Engineer: How does a nanobody grip a surface where nonpolar side chains lie among acidic groups and loop backbone? Covering the first can be favorable, but burying the others without hydrogen-bond partners costs energy. That is the problem at this site on a phosphoesterase from Eubacteriales.

The target sequence, possibly a single domain, is: MKILILSDSHGHHDLVRRAIGQEAPIDMLIHAGDVEGDLDQILGSGRDYEVCAVAGNMDWLDKLEDELCFAAGDHHVIYLSHGHRLGVHGGTRRLVERAKELGADIAVYGHTHIPDYGTENGITVINPGSVAKPRQEGWKKSYAVLTIGDDGTMDVRFKYLPRQPFF

The starting nanobody is: QVQLVESGGGLVQAGGSLRLSCAASGSISNFALMGWYRQAPGKQREVVATSLISGTTNYADSVKGRFTISRDNDKNTVDLQMNNLKPEDTADYYCRALSRRPSYSNNDYWGQGTQVTVSS

Folding the sequences together gives this model.
Amino acid sequence: MKILILSDSHGHHDLVRRAIGQEAPIDMLIHAGDVEGDLDQILGSGRDYEVCAVAGNMDWLDKLEDELCFAAGDHHVIYLSHGHRLGVHGGTRRLVERAKELGADIAVYGHTHIPDYGTENGITVINPGSVAKPRQEGWKKSYAVLTIGDDGTMDVRFKYLPRQPFF
Amino acid sequence: QVQLVESGGGLVQAGGSLRLSCAASGSISNFALMGWYRQAPGKQREVVATSLISGTTNYADSVKGRFTISRDNDKNTVDLQMNNLKPEDTADYYCRALSRRPSYSNNDYWGQGTQVTVSS
């Protein structure tokens, strides 16, 4: 199972589509918030992957929930939140607590525009950074790829978009 | 649409046993997670036990060795066998089911709850 995780696209819909194009085929897209647009229009109809997305602090559409909890294969449950209501600029403690309350073993968040990956109290924590507006040193537009084997083995890789468009 | 119906709650003396049962109605089957949660008066809701479709189970530390979750995917049921009950187990117990197919919309279902009271 191949999951594309991205966040904080802030209206740069071409970069969302470019990341999808680079990683296709995928089984699932996760958008951790601050889309600033309509995902159905951005992604189009007839796609063959699942979409899980939450509202960020800059999202105004009623289609997106503030948080989601969903399966990733048969062995994992993902808690997804943008993190702005959980104080993620100050750390991931409340995010991890919420994930545990909901029975998740993976917590995905955004908001900070800074990639994050680790384990906290048995919860795998992933922030893909910003696909459009990075804030980490080097200013690299980022996303993450989560691969889950049939036995539940996880692999997380961070990938980066080029700074210059291709011709 | 999914409805979750709990049963088996009641009043029991400390050291006793109860079995909670939850049935999911509707057209959805093969839930990714089914589980039991509880809320004592004045406390936050907490996880008691969960069962993933893979067969993986998880328990709160306070109930390990005393409670057993069991799941029947064909009947869309999840049961909680509670043994050696303590007054601290007094709470409203809620069934939960999480569907396999994520979407923008709600895929997380909760029952109305069943009350368990453990007297000394």
């Amino acid at each position: 199972m191949k999951i594309l995780i991205l966040s904080d696209s802030h209206g740069h819909h071409d970069l969302v589509r470019r990341a999808i194009g680079q990683e296709a085929p995928i089984d699932m897209l996760i958008h951790a918030g601050d889309v600033e647009g309509d995902l159905d229009q951005i992604l189009g109809s007839g796609r063959d992957y699942e979409v899980c997305a939450v509202a960020g602090n800059m999202d105004w559409l009623d289609k997106l929930e503030d948080e989601l909890c969903f399966a990733a294969g048969d062995h994992h449950v993902i808690y997804l939140s943008h993190g702005h209501r959980l104080g993620v600029h100050g750390g991931t403690r409340r995010l991890v607590e919420r994930a545990k309350e909901l029975g998740a073993d993976i917590a995905v968040y955004g908001h900070t525009h800074i990639p994050d990956y680790g384990t906290e109290n048995g919860i795998t924590v992933i922030n893909p950074g910003s696909v459009a507006k990075p804030r980490q040193e080097g200013w690299k537009k980022s996303y993450a790829v989560l691969t889950i084997g049939d036995d539940g083995t996880m692999d997380v890789r961070f990938k980066y978009l080029p700074r210059q468009p291709f011709f | 649409q999914v409805q979750l119906v709990e049963s088996g709650g009641g009043l029991v003396q400390a050291g006793g046993s109860l079995r909670l049962s939850c049935a999911a109605s509707g057209s959805i089957s093969n839930f990714a997670l089914m589980g039991w949660y509880r809320q004592a008066p004045g406390k936050q809701r907490e996880v008691v036990a969960t069962s993933l479709i893979s067969g993986t189970t998880n328990y709160a530390d306070s109930v390990k060795g005393r409670f057993t979750i069991s799941r029947d995917n064909d009947k869309n049921t999840v049961d909680l066998q509670m043994n050696n009950l303590k007054p601290e187990d007094t709470a409203d117990y809620y069934c939960r089911a999480l569907s396999r197919r994520p979407s923008y919309s709600n895929n997380d279902y909760w029952g109305q709850g069943t009350q368990v009271t453990v007297s000394s």

Analyst: All structures here are computer models, and the binding outcomes are predictions drawn from them, not measurements. Numbering runs sequentially along each chain, without an antibody scheme. Each trial modifies the best design so far, called the reference.

Engineer: The first trial is S99->P, in the binder's CDR3. What happens?

Analyst: Predicted binding is improved, and P99 enters the reference. Serine has no persistent target contact, and proline only grazes target A71. Contacts explain little, but proline restricts the backbone and may hold the loop in a useful shape.

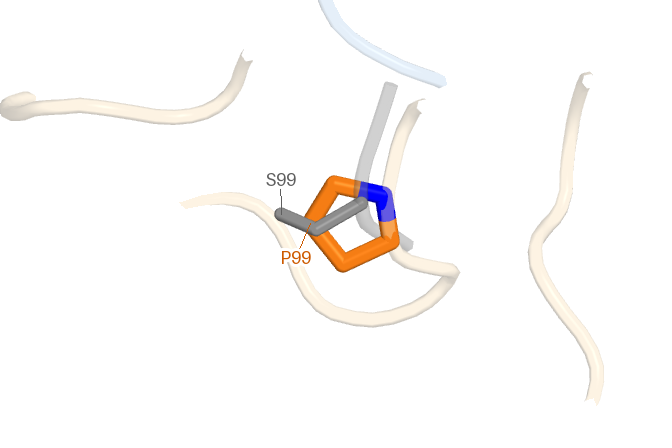
S99->P has no target residue near enough to draw; close-ups show the old side chain in gray, the new in orange and target residues in blue. The close-ups each come from a single predicted structure, whose polar contacts are dashed; the text counts only contacts that most of the models share.

Engineer: What about S54->W in CDR2?

Analyst: It is predicted to be severely damaging. Serine sits against target D74 and H75 and hydrogen-bonds to the D74 backbone. Tryptophan still touches and hydrogen-bonds to D74, but loses the backbone bonds and H75. Its large ring probably prevents a close approach to this loop.

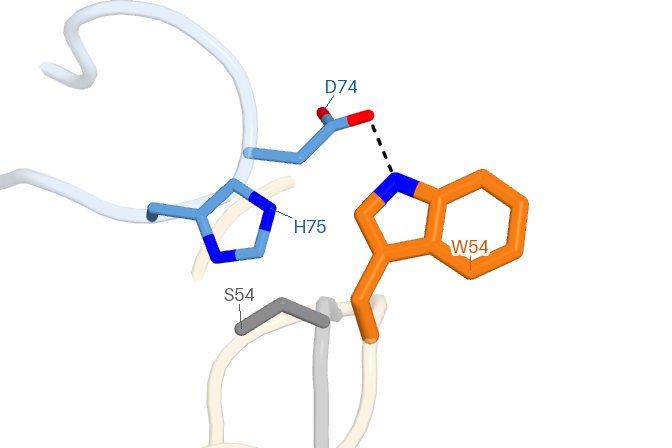
S54->W with target D74 and H75.

Engineer: And N107->I in CDR3?

Analyst: Predicted binding is reduced. Asparagine brushes target L68, C69 and F70, whereas isoleucine finds no lasting contact. Binder N106 gains a hydrogen bond to the C69 backbone, but binder R101 loses its salt bridge to target E50, and binder P102 leaves target M28. The branched side chain may disturb the wider loop.

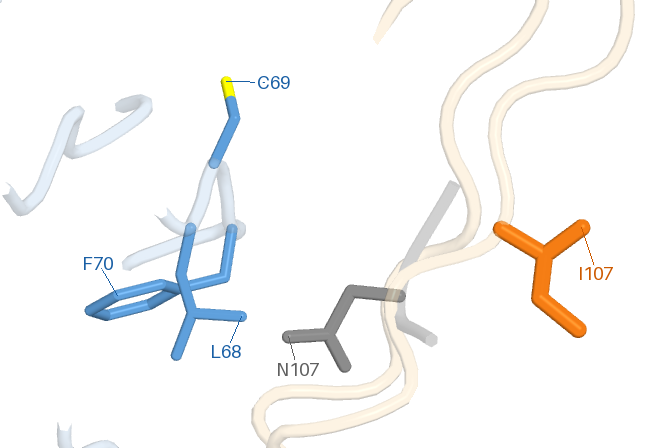
N107->I with target L68, C69 and F70.

Engineer: How does its neighbor fare with D108->M?

Analyst: This mutation is predicted to be damaging. Aspartate only skims target C69, while methionine rests against target C69 and L102. Binder P102, however, loses target M28. The added nonpolar contact may come at the expense of the fit elsewhere in CDR3.

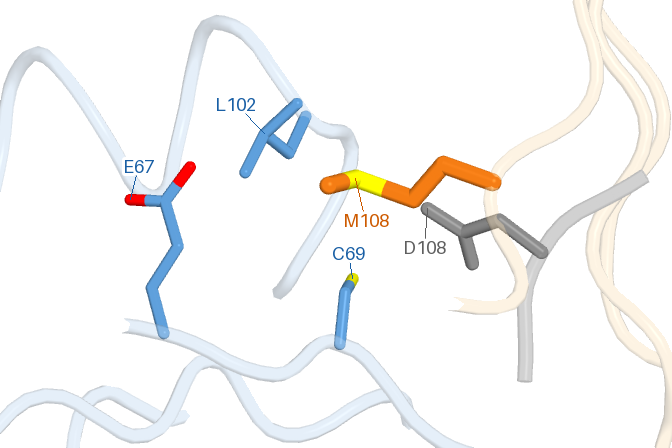
D108->M with target E67, C69 and L102.

Engineer: What comes of combining L33->S in CDR1 with L98->A and Y104->F in CDR3?

Analyst: Predicted binding is improved, and all three carry forward. At binder position 33, leucine's contact with target V77 gives way to serine lying against target G103 and hydrogen-bonding to the backbone of L102 and G103. Binder L98 covers target F70 and V77, while the smaller alanine meets C69. Binder Y104 contacts and hydrogen-bonds to target D40 and V51, whereas phenylalanine, lacking the hydroxyl, only brushes D40, K63, L64 and E65.

Meanwhile binder A32 settles onto target F70, A71 and V77, although binder L52 loses H75 and binder S54 loosens from D74. Smaller side chains may let CDR1 come closer, but no mutation can take the credit alone.

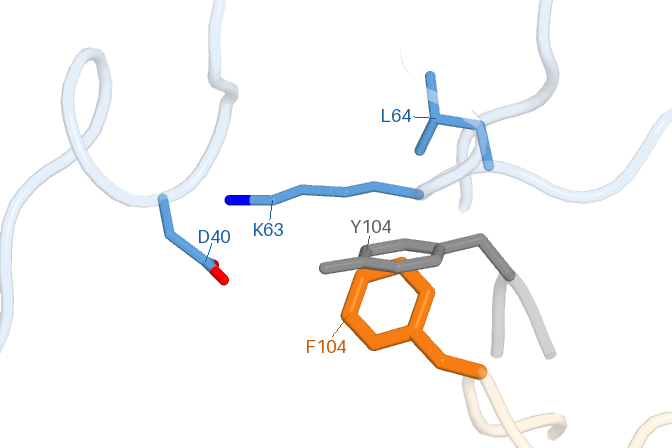
Y104->F with target D40, K63 and L64, the old binder overlaid on the new pose.

Engineer: What does R96->I do, at the base of CDR3?

Analyst: Predicted binding is sharply reduced, and the variant has no reliable modeled placement. Arginine lies against target L102 and hydrogen-bonds to its backbone. Isoleucine is shorter and has no side-chain donor, so it presumably cannot fill both roles.

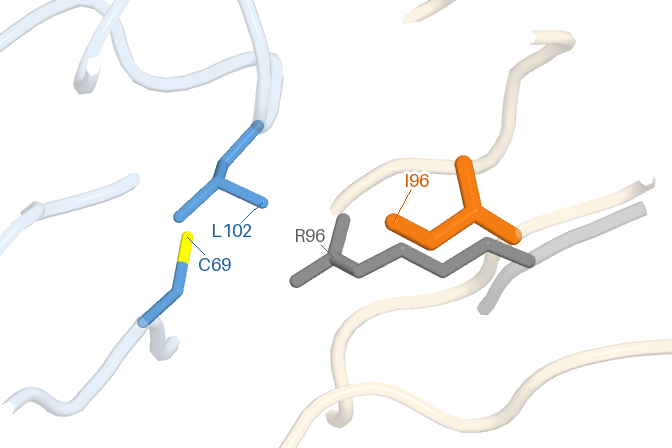
R96->I with target C69 and L102.

Engineer: And L52->Y in CDR2?

Analyst: That is predicted to be highly damaging. Leucine now nestles among target V77, G103, A104 and D105. With tyrosine the complex is too uncertain to assign contacts, but a longer, rigid ring plausibly overfills the space.

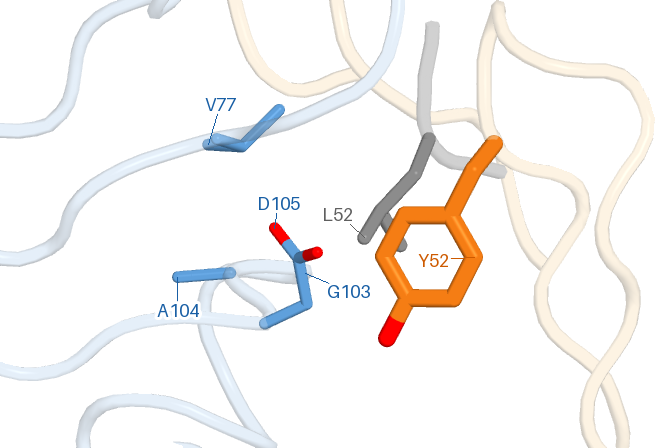
L52->Y with target V77, G103, A104 and D105.

Engineer: How about P102->Y in the binder's CDR3?

Analyst: Predicted binding is greatly reduced. Proline rests on target C52, L68 and F70. The pose shifts, with tyrosine touching target C69 and hydrogen-bonding to the backbone of target C69 and L102. Binder R101, S103 and F104 gain contacts with target V51, E65 and E67, respectively, but binder A32 loses F70, A71 and V77. The compact proline seems to support a better overall fit.

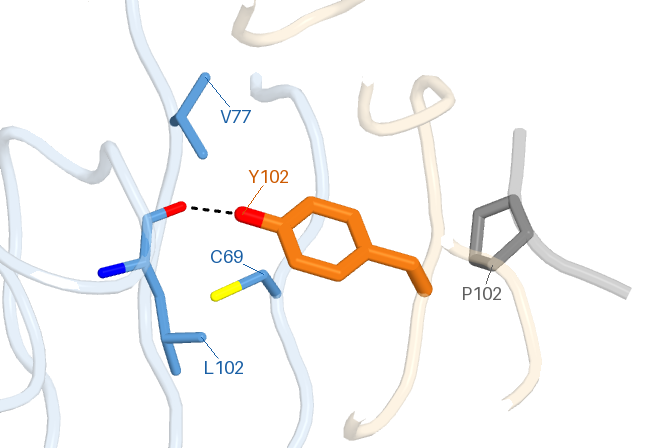
P102->Y with target C69, V77 and L102, the old binder overlaid on the new pose.

Engineer: What follows from A32->V in CDR1?

Analyst: Heavy damage to binding is predicted, and no trustworthy arrangement emerges. Alanine's methyl group fits against target F70, A71 and V77. Valine is also nonpolar, so the likely problem is that its branches need more room than this patch allows.

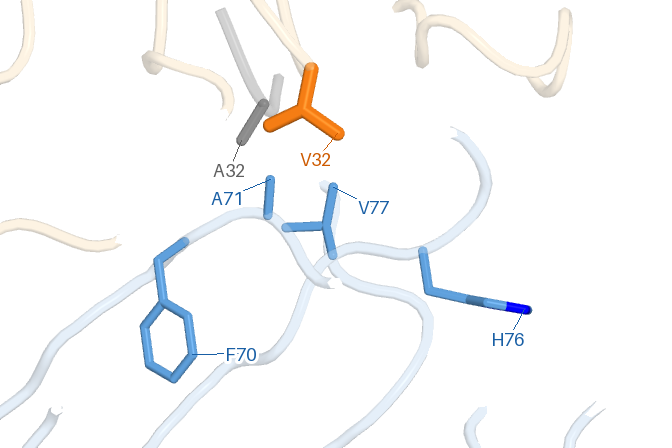
A32->V with target F70, A71, H76 and V77.

Engineer: Suppose N30->D and S33->L in CDR1 come with F104->R in CDR3.

Analyst: Together they are predicted to be strongly damaging. Neither residue at binder position 30 holds a target contact. Leucine gives up serine's backbone bonds to target L102 and G103 and merely grazes V77. Arginine replaces phenylalanine's light contacts with a salt bridge to target D40. The pose moves: framework Y37 and V47 engage target L102 and E101, respectively, while binder A32 loses its patch. The blame cannot be divided, but the salt bridge does not rescue the combination.

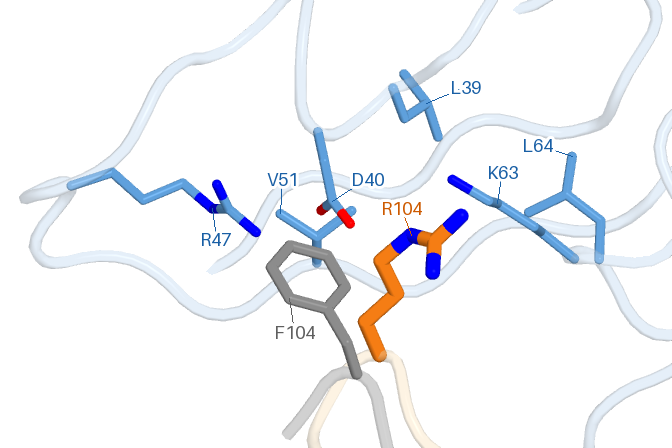
F104->R with target L39, D40, R47, V51, K63 and L64, the old binder overlaid on the new pose.

Engineer: What about S33->T alone?

Analyst: It is predicted to be advantageous, and T33 joins the reference. Threonine keeps serine's contact and backbone hydrogen bond with target G103, loses the bond to target L102 and adds contact with V77. Its extra methyl group probably serves the nonpolar valine while its hydroxyl serves the loop backbone.

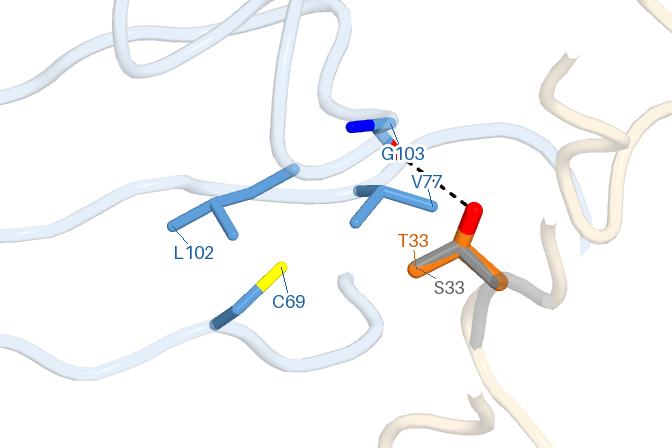
S33->T with target C69, V77, L102 and G103.

Engineer: And T33->L in CDR1, with P99->S and F104->R in CDR3?

Analyst: Predicted binding is reduced by a wide margin. Leucine retains target V77 but loses G103. Proline brushes target C69, F70 and A71, and serine only A71. Arginine turns phenylalanine's contact with target D40 into a salt bridge. Again the pose shifts, framework Y37 and V47 gain contacts around target E101 and L102, and binder A32 loses its patch. Both combinations with this shift share binder L33 and R104, which casts suspicion on them without isolating either.

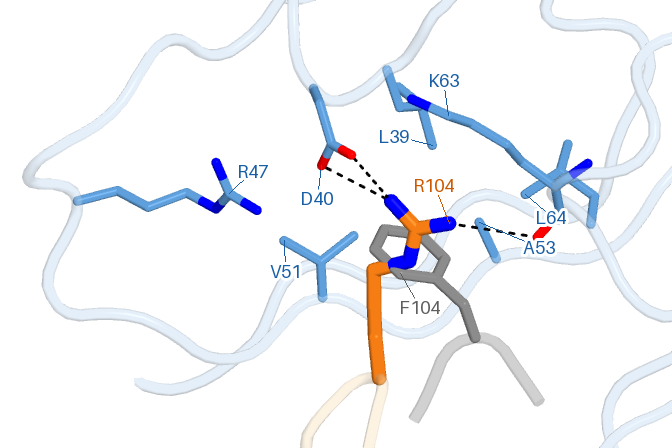
F104->R with target L39, D40, R47, V51, A53, K63 and L64.

Engineer: How does I53->F fare in CDR2?

Analyst: It is predicted to be very damaging. Both side chains touch target D74, but the binder repositions. Binder L52, S54 and F104 gain contacts with target H76, H75 and E65, respectively, while binder A32 loses F70 and V77, and T33 loses V77. Accommodating the ring may pull CDR1 off its nonpolar seat.

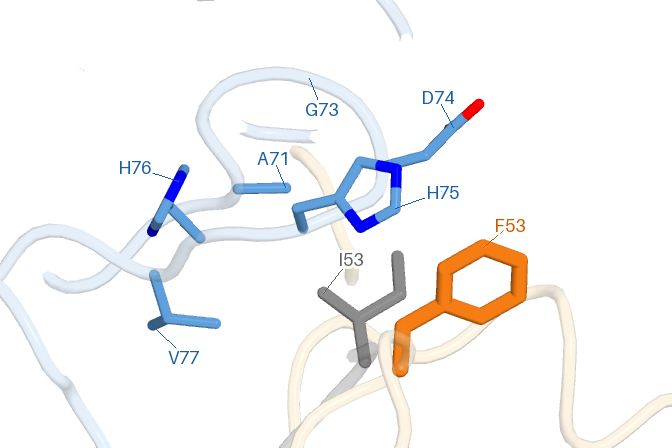
I53->F with target A71, G73, D74, H75, H76 and V77.

Engineer: What happens with T50->G, also in CDR2?

Analyst: Predicted binding is drastically reduced, leaving the binder's placement uncertain. Threonine lies against target G103. Glycine removes that side chain and frees the backbone, so it could both leave a gap and loosen CDR2.

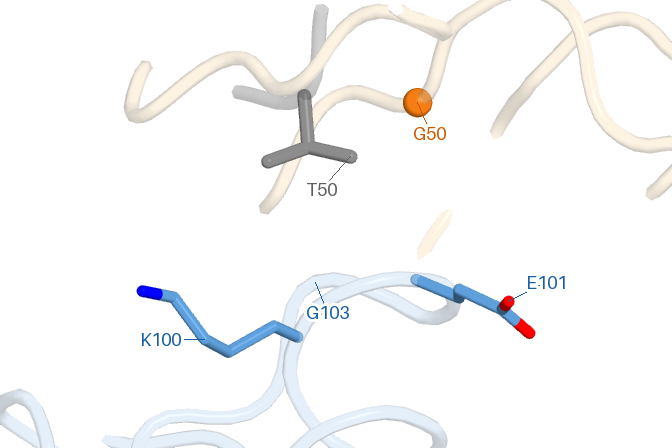
T50->G with target K100, E101 and G103.

Engineer: Consider L52->I in CDR2, with R96->E and R100->T in CDR3.

Analyst: The set is predicted to be severely damaging, with no dependable complex to inspect. In the reference, binder L52 fits against target V77 and G103 through D105, and R96 holds target L102. Binder R100 touches target A71, shares a backbone hydrogen bond with it and forms a salt bridge with D74. Isoleucine changes the branching, glutamate reverses a charge and threonine cannot make a salt bridge. Any of these could contribute.

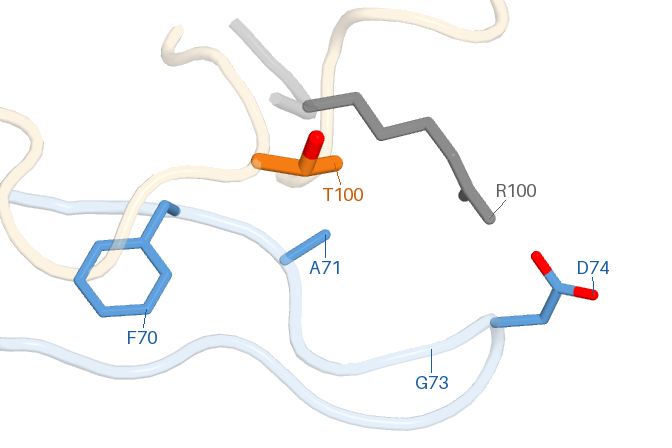
R100->T with target F70, A71, G73 and D74, the variant overlaid on the earlier design's pose.

Engineer: And R96->E by itself?

Analyst: Predicted binding is again greatly reduced, with no credible placement. Glutamate cannot donate arginine's hydrogen bond to the target L102 backbone. Isoleucine also fares badly here, so losing arginine's reach and donors explains both better than charge reversal does. This mutation could account for the preceding result, leaving its two companions unresolved.

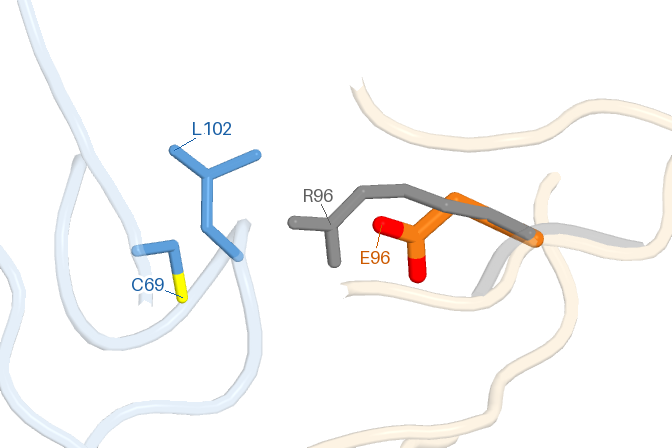
R96->E with target C69 and L102, the variant overlaid on the earlier design's pose.

Engineer: Which design comes out best?

Analyst: It carries L33->T, L98->A, S99->P and Y104->F relative to the start. Its predicted binding is greatly improved, and its interface is modeled with confidence.

Its sequence is: QVQLVESGGGLVQAGGSLRLSCAASGSISNFATMGWYRQAPGKQREVVATSLISGTTNYADSVKGRFTISRDNDKNTVDLQMNNLKPEDTADYYCRAAPRRPSFSNNDYWGQGTQVTVSS

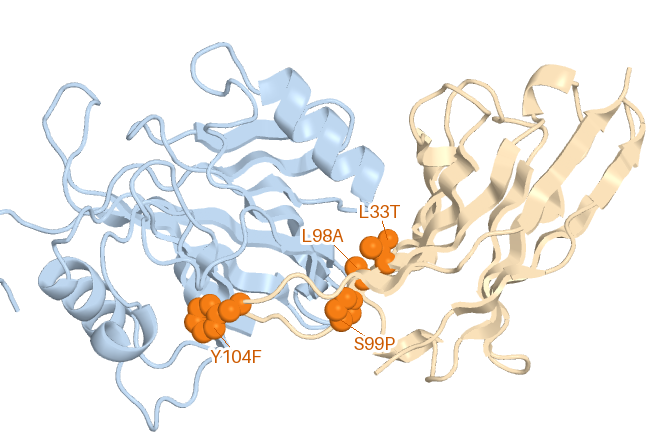
The final complex, with the target pale blue, the binder pale orange and side chains differing from the start as orange spheres.

Engineer: So what does this target want from a binder?

Analyst: The predictions favor a close fit around target F70, A71, V77 and the L102 to D105 segment. On the binder, that means tiny A32, small hydroxyl-bearing T33, a side chain such as threonine at 50, aliphatic L52 and the long hydrogen-bond donor R96. Binder I53 and small S54 suit the target's D74 and H75 loop.

In CDR3, the predictions favor proline at 99 and 102, with N107 and D108 retained. Binder A98 and F104 are supported only as part of a combination. Binder R100 and R101 pair with target D74 and E50, though neither is tested alone.

The predictions argue against extra bulk at binder positions 32, 52, 53, 54 and 102, glycine at 50 and replacing R96. They also disfavor designs that gain a salt bridge or hydrogen bond while lifting CDR1 off the target's nonpolar patch.